User: An arginine sits on a loop of gamma-class carbonic anhydrase, close to a tyrosine and a short helix. How does a 69-residue minibinder meet that site?

The target is: MIRKNPSGDLPVIAESAYVDKTAIICGKVIIGENVFVGPYAVIRADEVNASGAMDPITIGANSNSQDGVVIHSKSGAAVTIGEFTSIAHRSIVHGPCTVGDRVFIGFNSVLFNCVVGDGSVVRHNSVVDGRDLPAAFYVPSTTRIGPNTDLSQFVPVSVSASEFSEDVARTNVDLVRGYKALQNEF

The starting binder is: RRLRLMDSLKPKQRKVLESLMKSARGAKSDKAVEDAVADIQDQMNFDGVPASAFSPEDLEFLRRFIRSQ

A model of the two together, with the target as the first chain:
């Protein structure tokens, strides 16, 4: 379902993107080329401030928002997701949030009030809240990163973790082609 | 003296583990050392090396290596 928010903003979705029929895309949302939006995803940009201002959700080319992902923005709290970035199953991205290029956000993870630098990998069931992560940063599974977390003790992303992230992004671009081909069978 | 696990690893697995070990060196506290060991074990899953592949002797070697400068 693709719909306006109360302010009248309608999502702008690249023709080459695939949005599952069960996904909800609402309001000031910009979806780039070859993006995969999976079943039951909710991408909603609809909370204005007192002056009527609203900040968008932007998803860059070749990225994906998998099953049951929730992405929300409001005034003063934009969400920007780069290119070749994967937001995996059941994760939450709440603005203000900037997720760079070639990032992997693992299952059931939460991002809020943060920057996740390019090439980072956030493993499953993790929380990044109120802290900016540099490029190529690795967050192990079941980890909480908050405003006072000492980042110097973390081991950087391995080549294998980076290759996994690239493989996920590529696989989801291939899924876009597959699902769009099925649509053309009728 | 060396990490015995290295002898059973494939070349790519060995290179990744060596890189992670070098990146983790210089931890200043017992907590930092244990966190780094856990981080290394977590990342090695991408290479098909489960945490159970690290013997108690391997873990002790890792702790000492990570603590060193």
């Amino acid at each position: 379902m693709i719909r306006k928010n109360p302010s009248g903003d309608l999502p702008v979705i690249a023709e080459s993107a695939y949005v599952d029929k069960t996904a909800i895309i609402c309001g000031k949302v910009i979806i780039g080329e070859n993006v995969f939006v999976g079943p039951y995803a909710v991408i909603r940009a609809d909370e204005v401030n007192a002056s009527g201002a609203m900040d968008p959700i932007t998803i860059g080319a070749n990225s994906n928002s998998q099953d049951g992902v929730v992405i929300h923005s409001k005034s003063g709290a934009a969400v920007t997701i780069g290119e070749f970035t994967s937001i995996a199953h059941r994760s939450i991205v709440h603005g203000p949030c900037t997720v760079g290029d070639r990032v992997f956000i693992g299952f059931n993870s939460v991002l809020f009030n943060c920057v996740v630098g390019d090439g980072s990998v956030v493993r499953h069931n993790s929380v990044v809240d109120g802290r900016d992560l540099p490029a190529a940063f690795y967050v192990p599974s079941t980890t909480r990163i908050g405003p006072n977390t000492d980042l110097s003790q973390f081991v950087p992303v391995s080549v294998s973790a980076s290759e996994f992230s690239e493989d996920v992004a590529r696989t989801n671009v291939d899924l876009v082609r597959g699902y769009k081909a099925l649509q053309n069978e009728f | 003296r060396r990490l015995r696990l290295m002898d059973s690893l494939k070349p790519k697995q060995r290179k990744v583990l060596e890189s992670l070990m070098k990146s983790a060196r210089g931890a200043k506290s017992d907590k930092a050392v244990e966190d780094a060991v856990a981080d290394i074990q977590d990342q090695m899953n991408f290479d098909g090396v489960p945490a159970s592949a690290f013997s108690p002797e391997d873990l002790e070697f890792l702790r000492r290596f990570i603590r060193s400068q």

Model: Mostly through its third helix, with help from its second. Binder D42 forms a salt bridge with the arginine, R123, and binder F46 lies against both R123 and the tyrosine, Y138. Residues numbered above 69 are the target's, and the rest are the binder's. All structures and binding effects here are computed, not measured.

User: What comes of K to M at position 12 and L to E at position 20?

Model: Predicted affinity holds about level, and the starting design remains the running best. In the second helix, K12 loses its salt bridge to E163, and L20 gives up V155 and S158. The binder adopts another pose, with M12 against P140, T143, Q153 and F154 and a backbone hydrogen bond to Q153, while E20 finds no lasting partner. The new contacts may offset the lost ones.

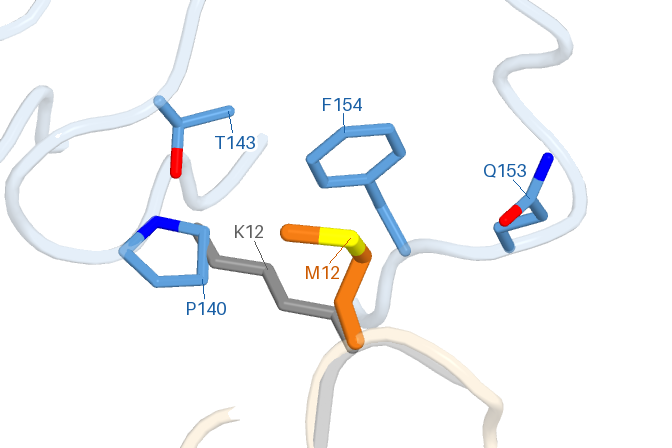
K to M at position 12 near target P140, T143, Q153 and F154, with the old binder overlaid on the new pose (old side chain gray, new orange, target blue). The close-ups each come from a single predicted structure, whose polar contacts are dashed; the text goes by what most predictions agree on, which may be fewer bonds.

User: And K to R at position 12, L to M at 20 and F to M at 46?

Model: Predicted affinity decreases, and the design has no reliable pose. Arginine keeps the charge that pairs with E163, and methionine keeps position 20 hydrophobic. But the ring of F46 fits among R123, Y138, S160, A161 and F164, and a flexible methionine may fill that space less well.

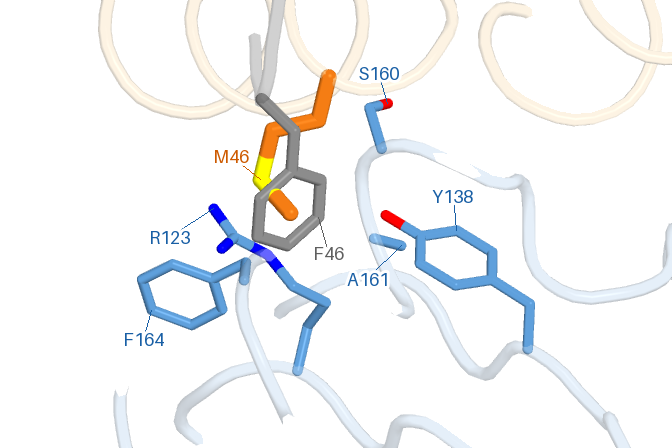
F to M at position 46, with target R123, Y138, S160, A161 and F164.

User: What about L to F at position 20 with A to E at 36?

Model: This pair also decreases predicted affinity, leaving the binder's placement uncertain. A ring could crowd the spot L20 occupies beside V155 and S158. In the third helix, A36 only grazes V155, a hydrophobic neighbor that offers glutamate no compensating charge.

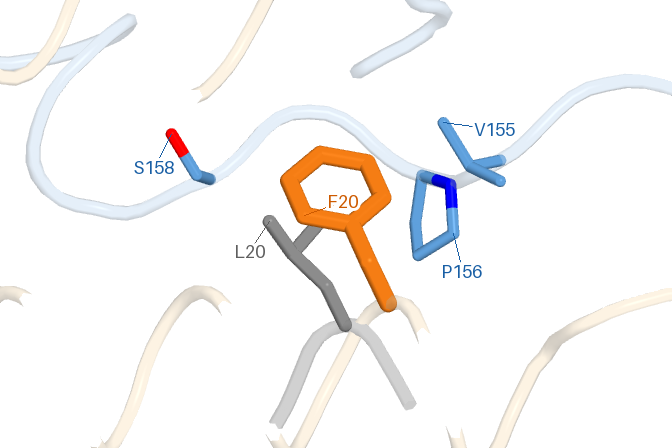
L to F at position 20, beside target V155, P156 and S158.

User: How do D to E at position 39, D to N at 42 and F to M at 46 fare?

Model: Predicted affinity decreases, with no dependable model of the complex. All three sit in the third helix. D39 rests against P140 and V155 and hydrogen-bonds to the V155 backbone, which a longer side chain might disrupt. Asparagine at 42 could keep the hydrogen bonds to Y138 and S141 but cannot form the R123 salt bridge, and the neighboring ring goes too.

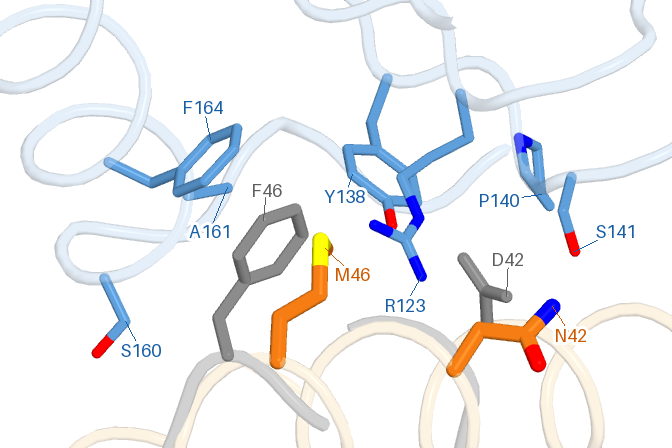
F to M at 46 and D to N at 42, overlaid on the earlier pose near target R123, Y138, S141 and F164.

User: Suppose K goes to R at position 12, D to E at 39 and D to R at 42?

Model: The result is a decrease in predicted affinity and an unresolved pose. Two replacements preserve charge, but the one at 42 puts a positive side chain where an acid pairs with R123. Repulsion is a plausible cause, though it is not tested alone.

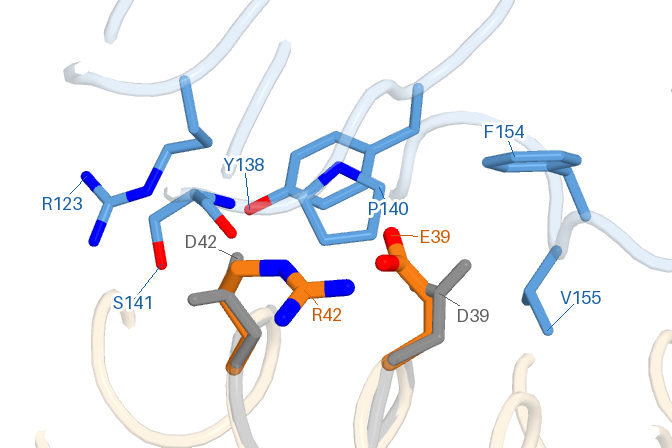
D to E at 39 and D to R at 42, overlaid on the earlier pose near target R123, P140 and V155.

User: What follows from A to R at position 27 and D to S at 35?

Model: Predicted affinity increases, and this design becomes the running best. A27, in the loop between the second and third helices, has no regular partner, whereas R27 reaches the backbone of S152 and F154. Arginine is well suited to donating hydrogen bonds to exposed carbonyls. Position 35 only brushes Q153 either way, although removing its charge may also contribute.

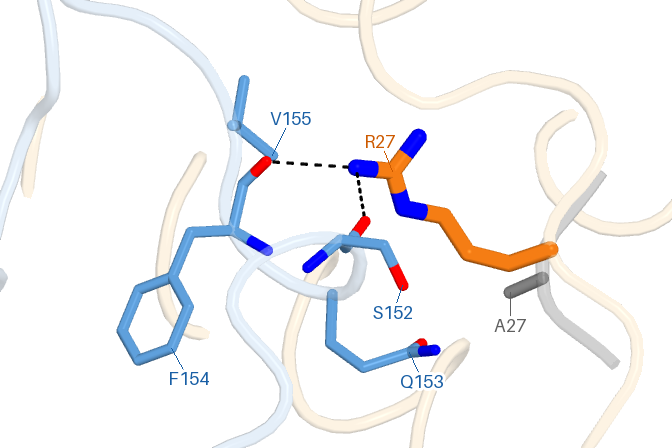
A to R at position 27, with target S152, Q153, F154 and V155.

User: From there, what about L to F at position 20 and R to Q at 27?

Model: Predicted affinity decreases sharply, and no clear pose emerges. Glutamine is shorter and uncharged, so it may miss the backbone that R27 reaches. Phenylalanine again brings extra bulk beside S158.

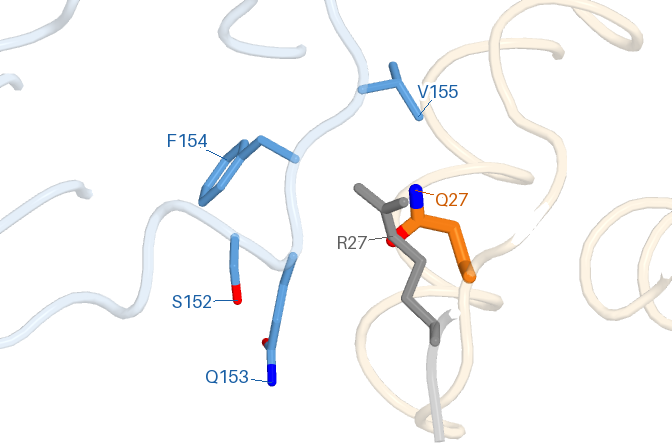
R to Q at position 27, near target S152, Q153, F154 and V155.

User: And S to M at position 23 with D to N at 47?

Model: A large decrease in predicted affinity follows, without a trustworthy pose. S23, in the second helix, sits against P156, where methionine may not fit. D47, in the third, hydrogen-bonds to S160, and a neutral amide is generally a weaker acceptor than a carboxylate.

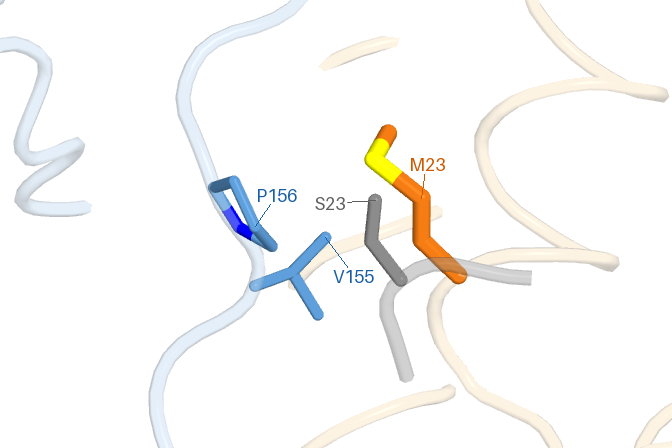
S to M at position 23, beside target V155 and P156.

User: What happens with R to I at position 27, A to H at 32 and A to W at 36?

Model: Predicted affinity decreases greatly, and the docking is uncertain. Isoleucine's side chain cannot make the hydrogen bonds of R27. In the third helix, A32 meets Q153 and A36 skims Q153 and V155, so two added rings could push the helix away.

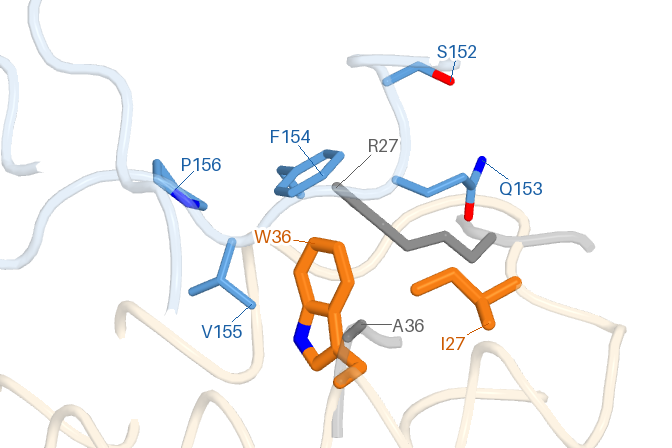
A to W at 36 and R to I at 27, along the target stretch from S152 to P156.

User: How about V to A at position 16, I to M at 40 and F to L at 46?

Model: Here too predicted affinity decreases steeply, with no settled pose. V16, in the second helix, lightly touches S158 and S160, and I40, in the third, just reaches V155. Both may help support the fold. Leucine at 46 stays hydrophobic but lacks a flat face to offer Y138 and F164.

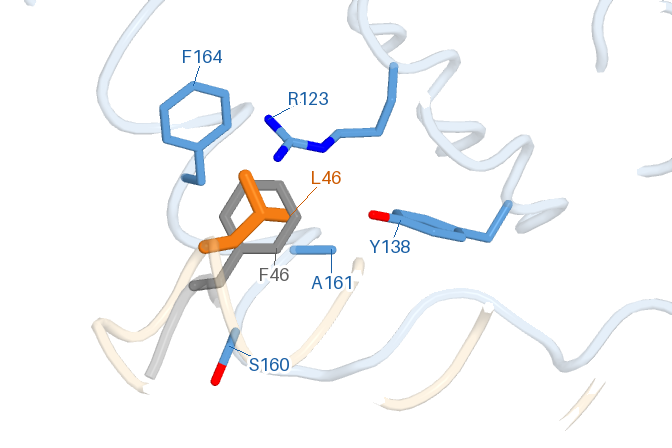
F to L at position 46, among target R123, Y138, S160, A161 and F164.

User: And D to K at position 39, F to A at 46 and D to E at 47?

Model: The decrease in predicted affinity is large, and the arrangement is in doubt. Alanine removes the ring entirely, lysine puts a long positive chain by P140 and V155, and glutamate may overshoot S160. Their effects cannot be separated.

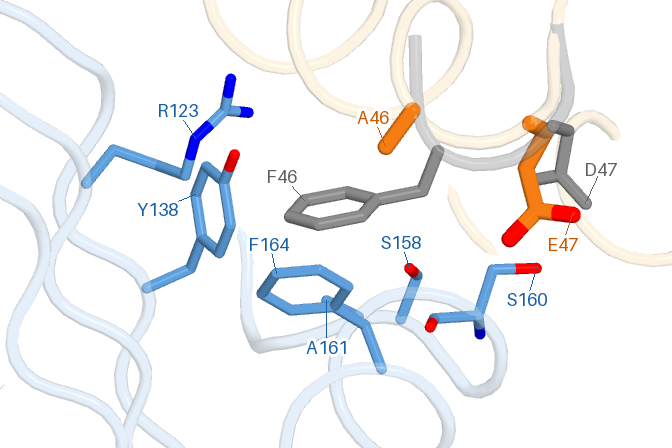
F to A at 46 and D to E at 47, overlaid on the earlier pose near target Y138, S160 and F164.

User: What do R to V at position 27, A to Q at 32 and F to M at 46 do?

Model: They decrease predicted affinity substantially and yield no convincing pose. Valine cannot bond to the S152 and F154 backbone as R27 does, glutamine adds bulk by Q153, and methionine again removes the ring at 46.

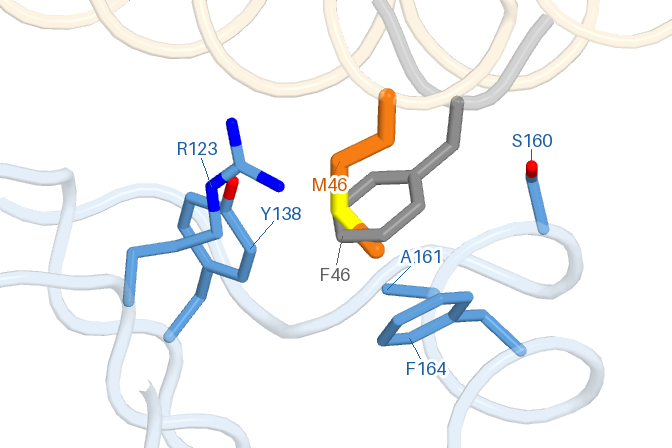
F to M at position 46, facing target R123, Y138, S160, A161 and F164.

User: What about D to F at position 39 with F to Y at 46?

Model: Predicted affinity decreases markedly, and the pose is unreliable. Tyrosine keeps the ring, but its hydroxyl needs room and a partner. Phenylalanine at 39 adds bulk and cannot hydrogen-bond to the V155 backbone. Either could be responsible.

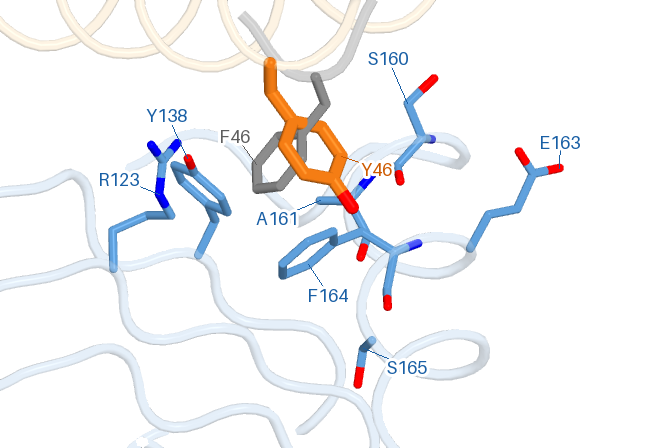
F to Y at position 46, overlaid on the earlier pose near target R123, Y138, E163 and F164.

User: And D to M at position 39 with D to H at 47?

Model: There is a large decrease in predicted affinity, with the binder's position undetermined. Although P140 and V155 are hydrophobic, position 39 may need something shorter and more polar than methionine. Histidine could also upset the hydrogen bond from D47 to S160.

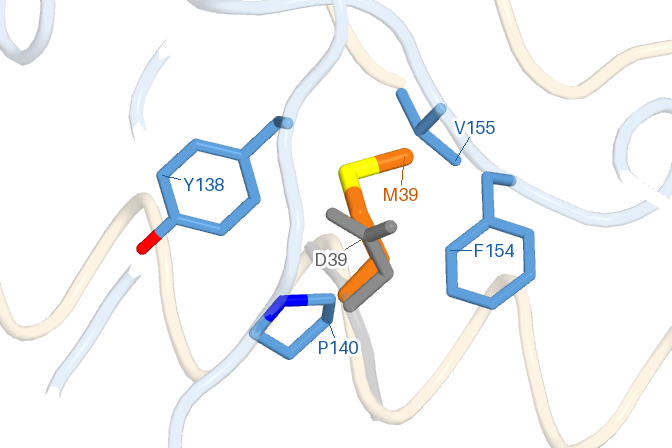
D to M at position 39, overlaid on the earlier pose with target Y138, P140, F154 and V155.

User: What comes of S to A at position 23, D to N at 39 and D to E at 42?

Model: Predicted affinity increases greatly, so all three carry into the running best. A23 keeps the contact with P156, and alanine favors a helix. N39 trades P140 for Y138 and stays against V155, though both it and Q43 lose hydrogen bonds to the V155 backbone. Shedding a charge beside these hydrophobic groups may help. E42 keeps the R123 salt bridge and the hydrogen bonds to Y138 and S141, adding one to the S141 backbone and closer contact with R123 and Y138.

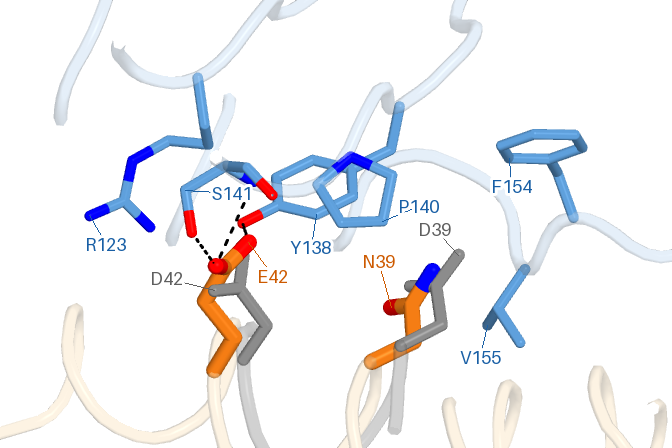
D to E at 42 and D to N at 39, with target R123, Y138, P140, S141, F154 and V155.

User: On that design, what about E to N at position 42 and F to W at 46?

Model: Predicted affinity decreases heavily, and no pose can be trusted. Asparagine gives up the charge that pairs with R123, while tryptophan may be too large for the space between Y138 and F164.

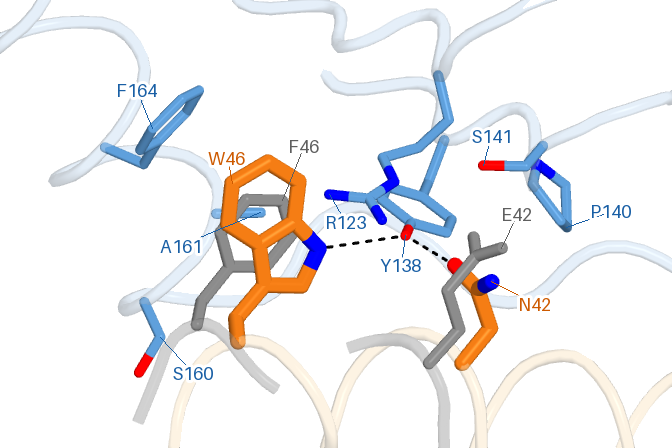
F to W at 46 and E to N at 42, near target R123, Y138, S141 and F164.

User: And R to G at position 1 with E to D at 42?

Model: Predicted affinity is essentially unchanged, so the running best stays. Position 1, at the chain's tip, makes no persistent contact either way. D42 keeps the salt bridge and side-chain hydrogen bonds. N39 gains a bond to the V155 backbone but leaves Y138, and R27 loses a bond to the Q153 backbone. Either acid seems to serve, suggesting that the earlier gain owes more to positions 23 and 39.

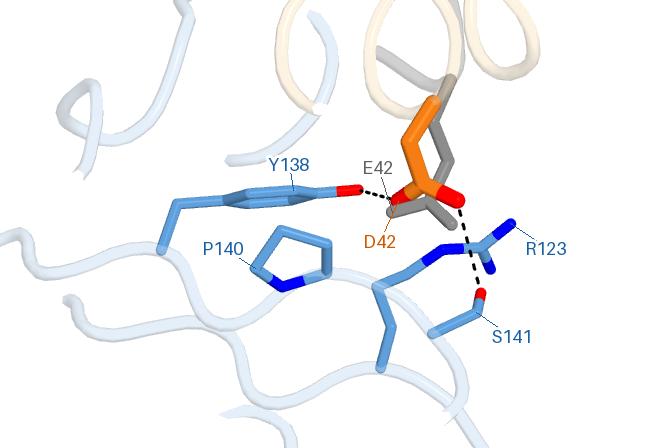
E to D at position 42, with target R123, Y138, P140 and S141.

User: How do A to L at position 36 and N to T at 45 fare?

Model: Predicted affinity increases, and both replacements join the running best. Where A36 only grazes V155, L36 reaches F154, a suitably hydrophobic partner. T45, also in the third helix, lightly touches R123, where N45 has no steady partner. A23 gains contact with V155 as N39 loses it, and R27 lets go of the Q153 and F154 backbone. The added hydrophobic contact may outweigh those losses.

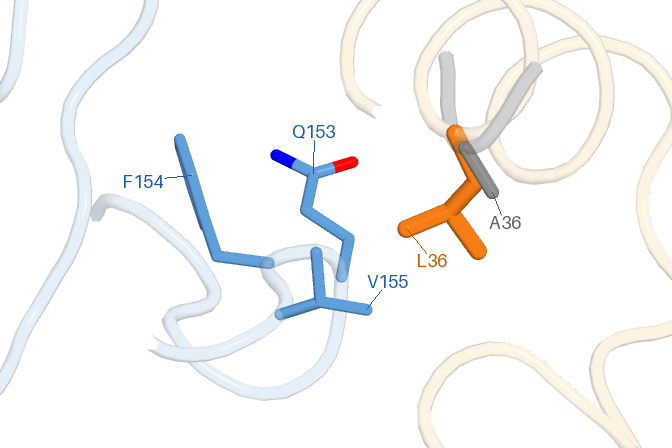
A to L at position 36, beside target Q153, F154 and V155.

User: Which design is best overall, and what does this target want?

Model: That last design, whose predicted affinity is far above the start's and whose modelled interface is confident: RRLRLMDSLKPKQRKVLESLMKAARGRKSDKAVESLVANIQEQMTFDGVPASAFSPEDLEFLRRFIRSQ

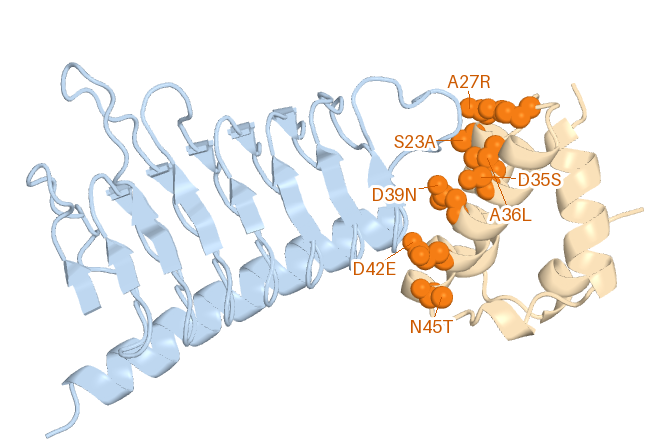
The final complex, target pale blue and binder pale orange, with side chains that differ from the start as orange spheres.

The predictions favor a third helix carrying an acid at 42 for R123, Y138 and S141, phenylalanine at 46 between R123, Y138 and F164, and aspartate at 47 for S160. Q43, never varied, hydrogen-bonds to S158 and the P156 backbone. A compact, neutral asparagine suits 39, and leucine at 36 meets F154. Elsewhere, the favored design has arginine at 27 for the S152 backbone, a small residue at 23 by V155, leucine at 20 by S158, and lysine at 12 for E163.

The predictions disfavor losing the acid at 42, replacing F46 or D47, putting long or bulky side chains at 23 or 39, adding rings at 20 or 36, and trading R27 for glutamine, isoleucine or valine. Because every design combines replacements, these preferences are inferred from patterns, with no position tested alone.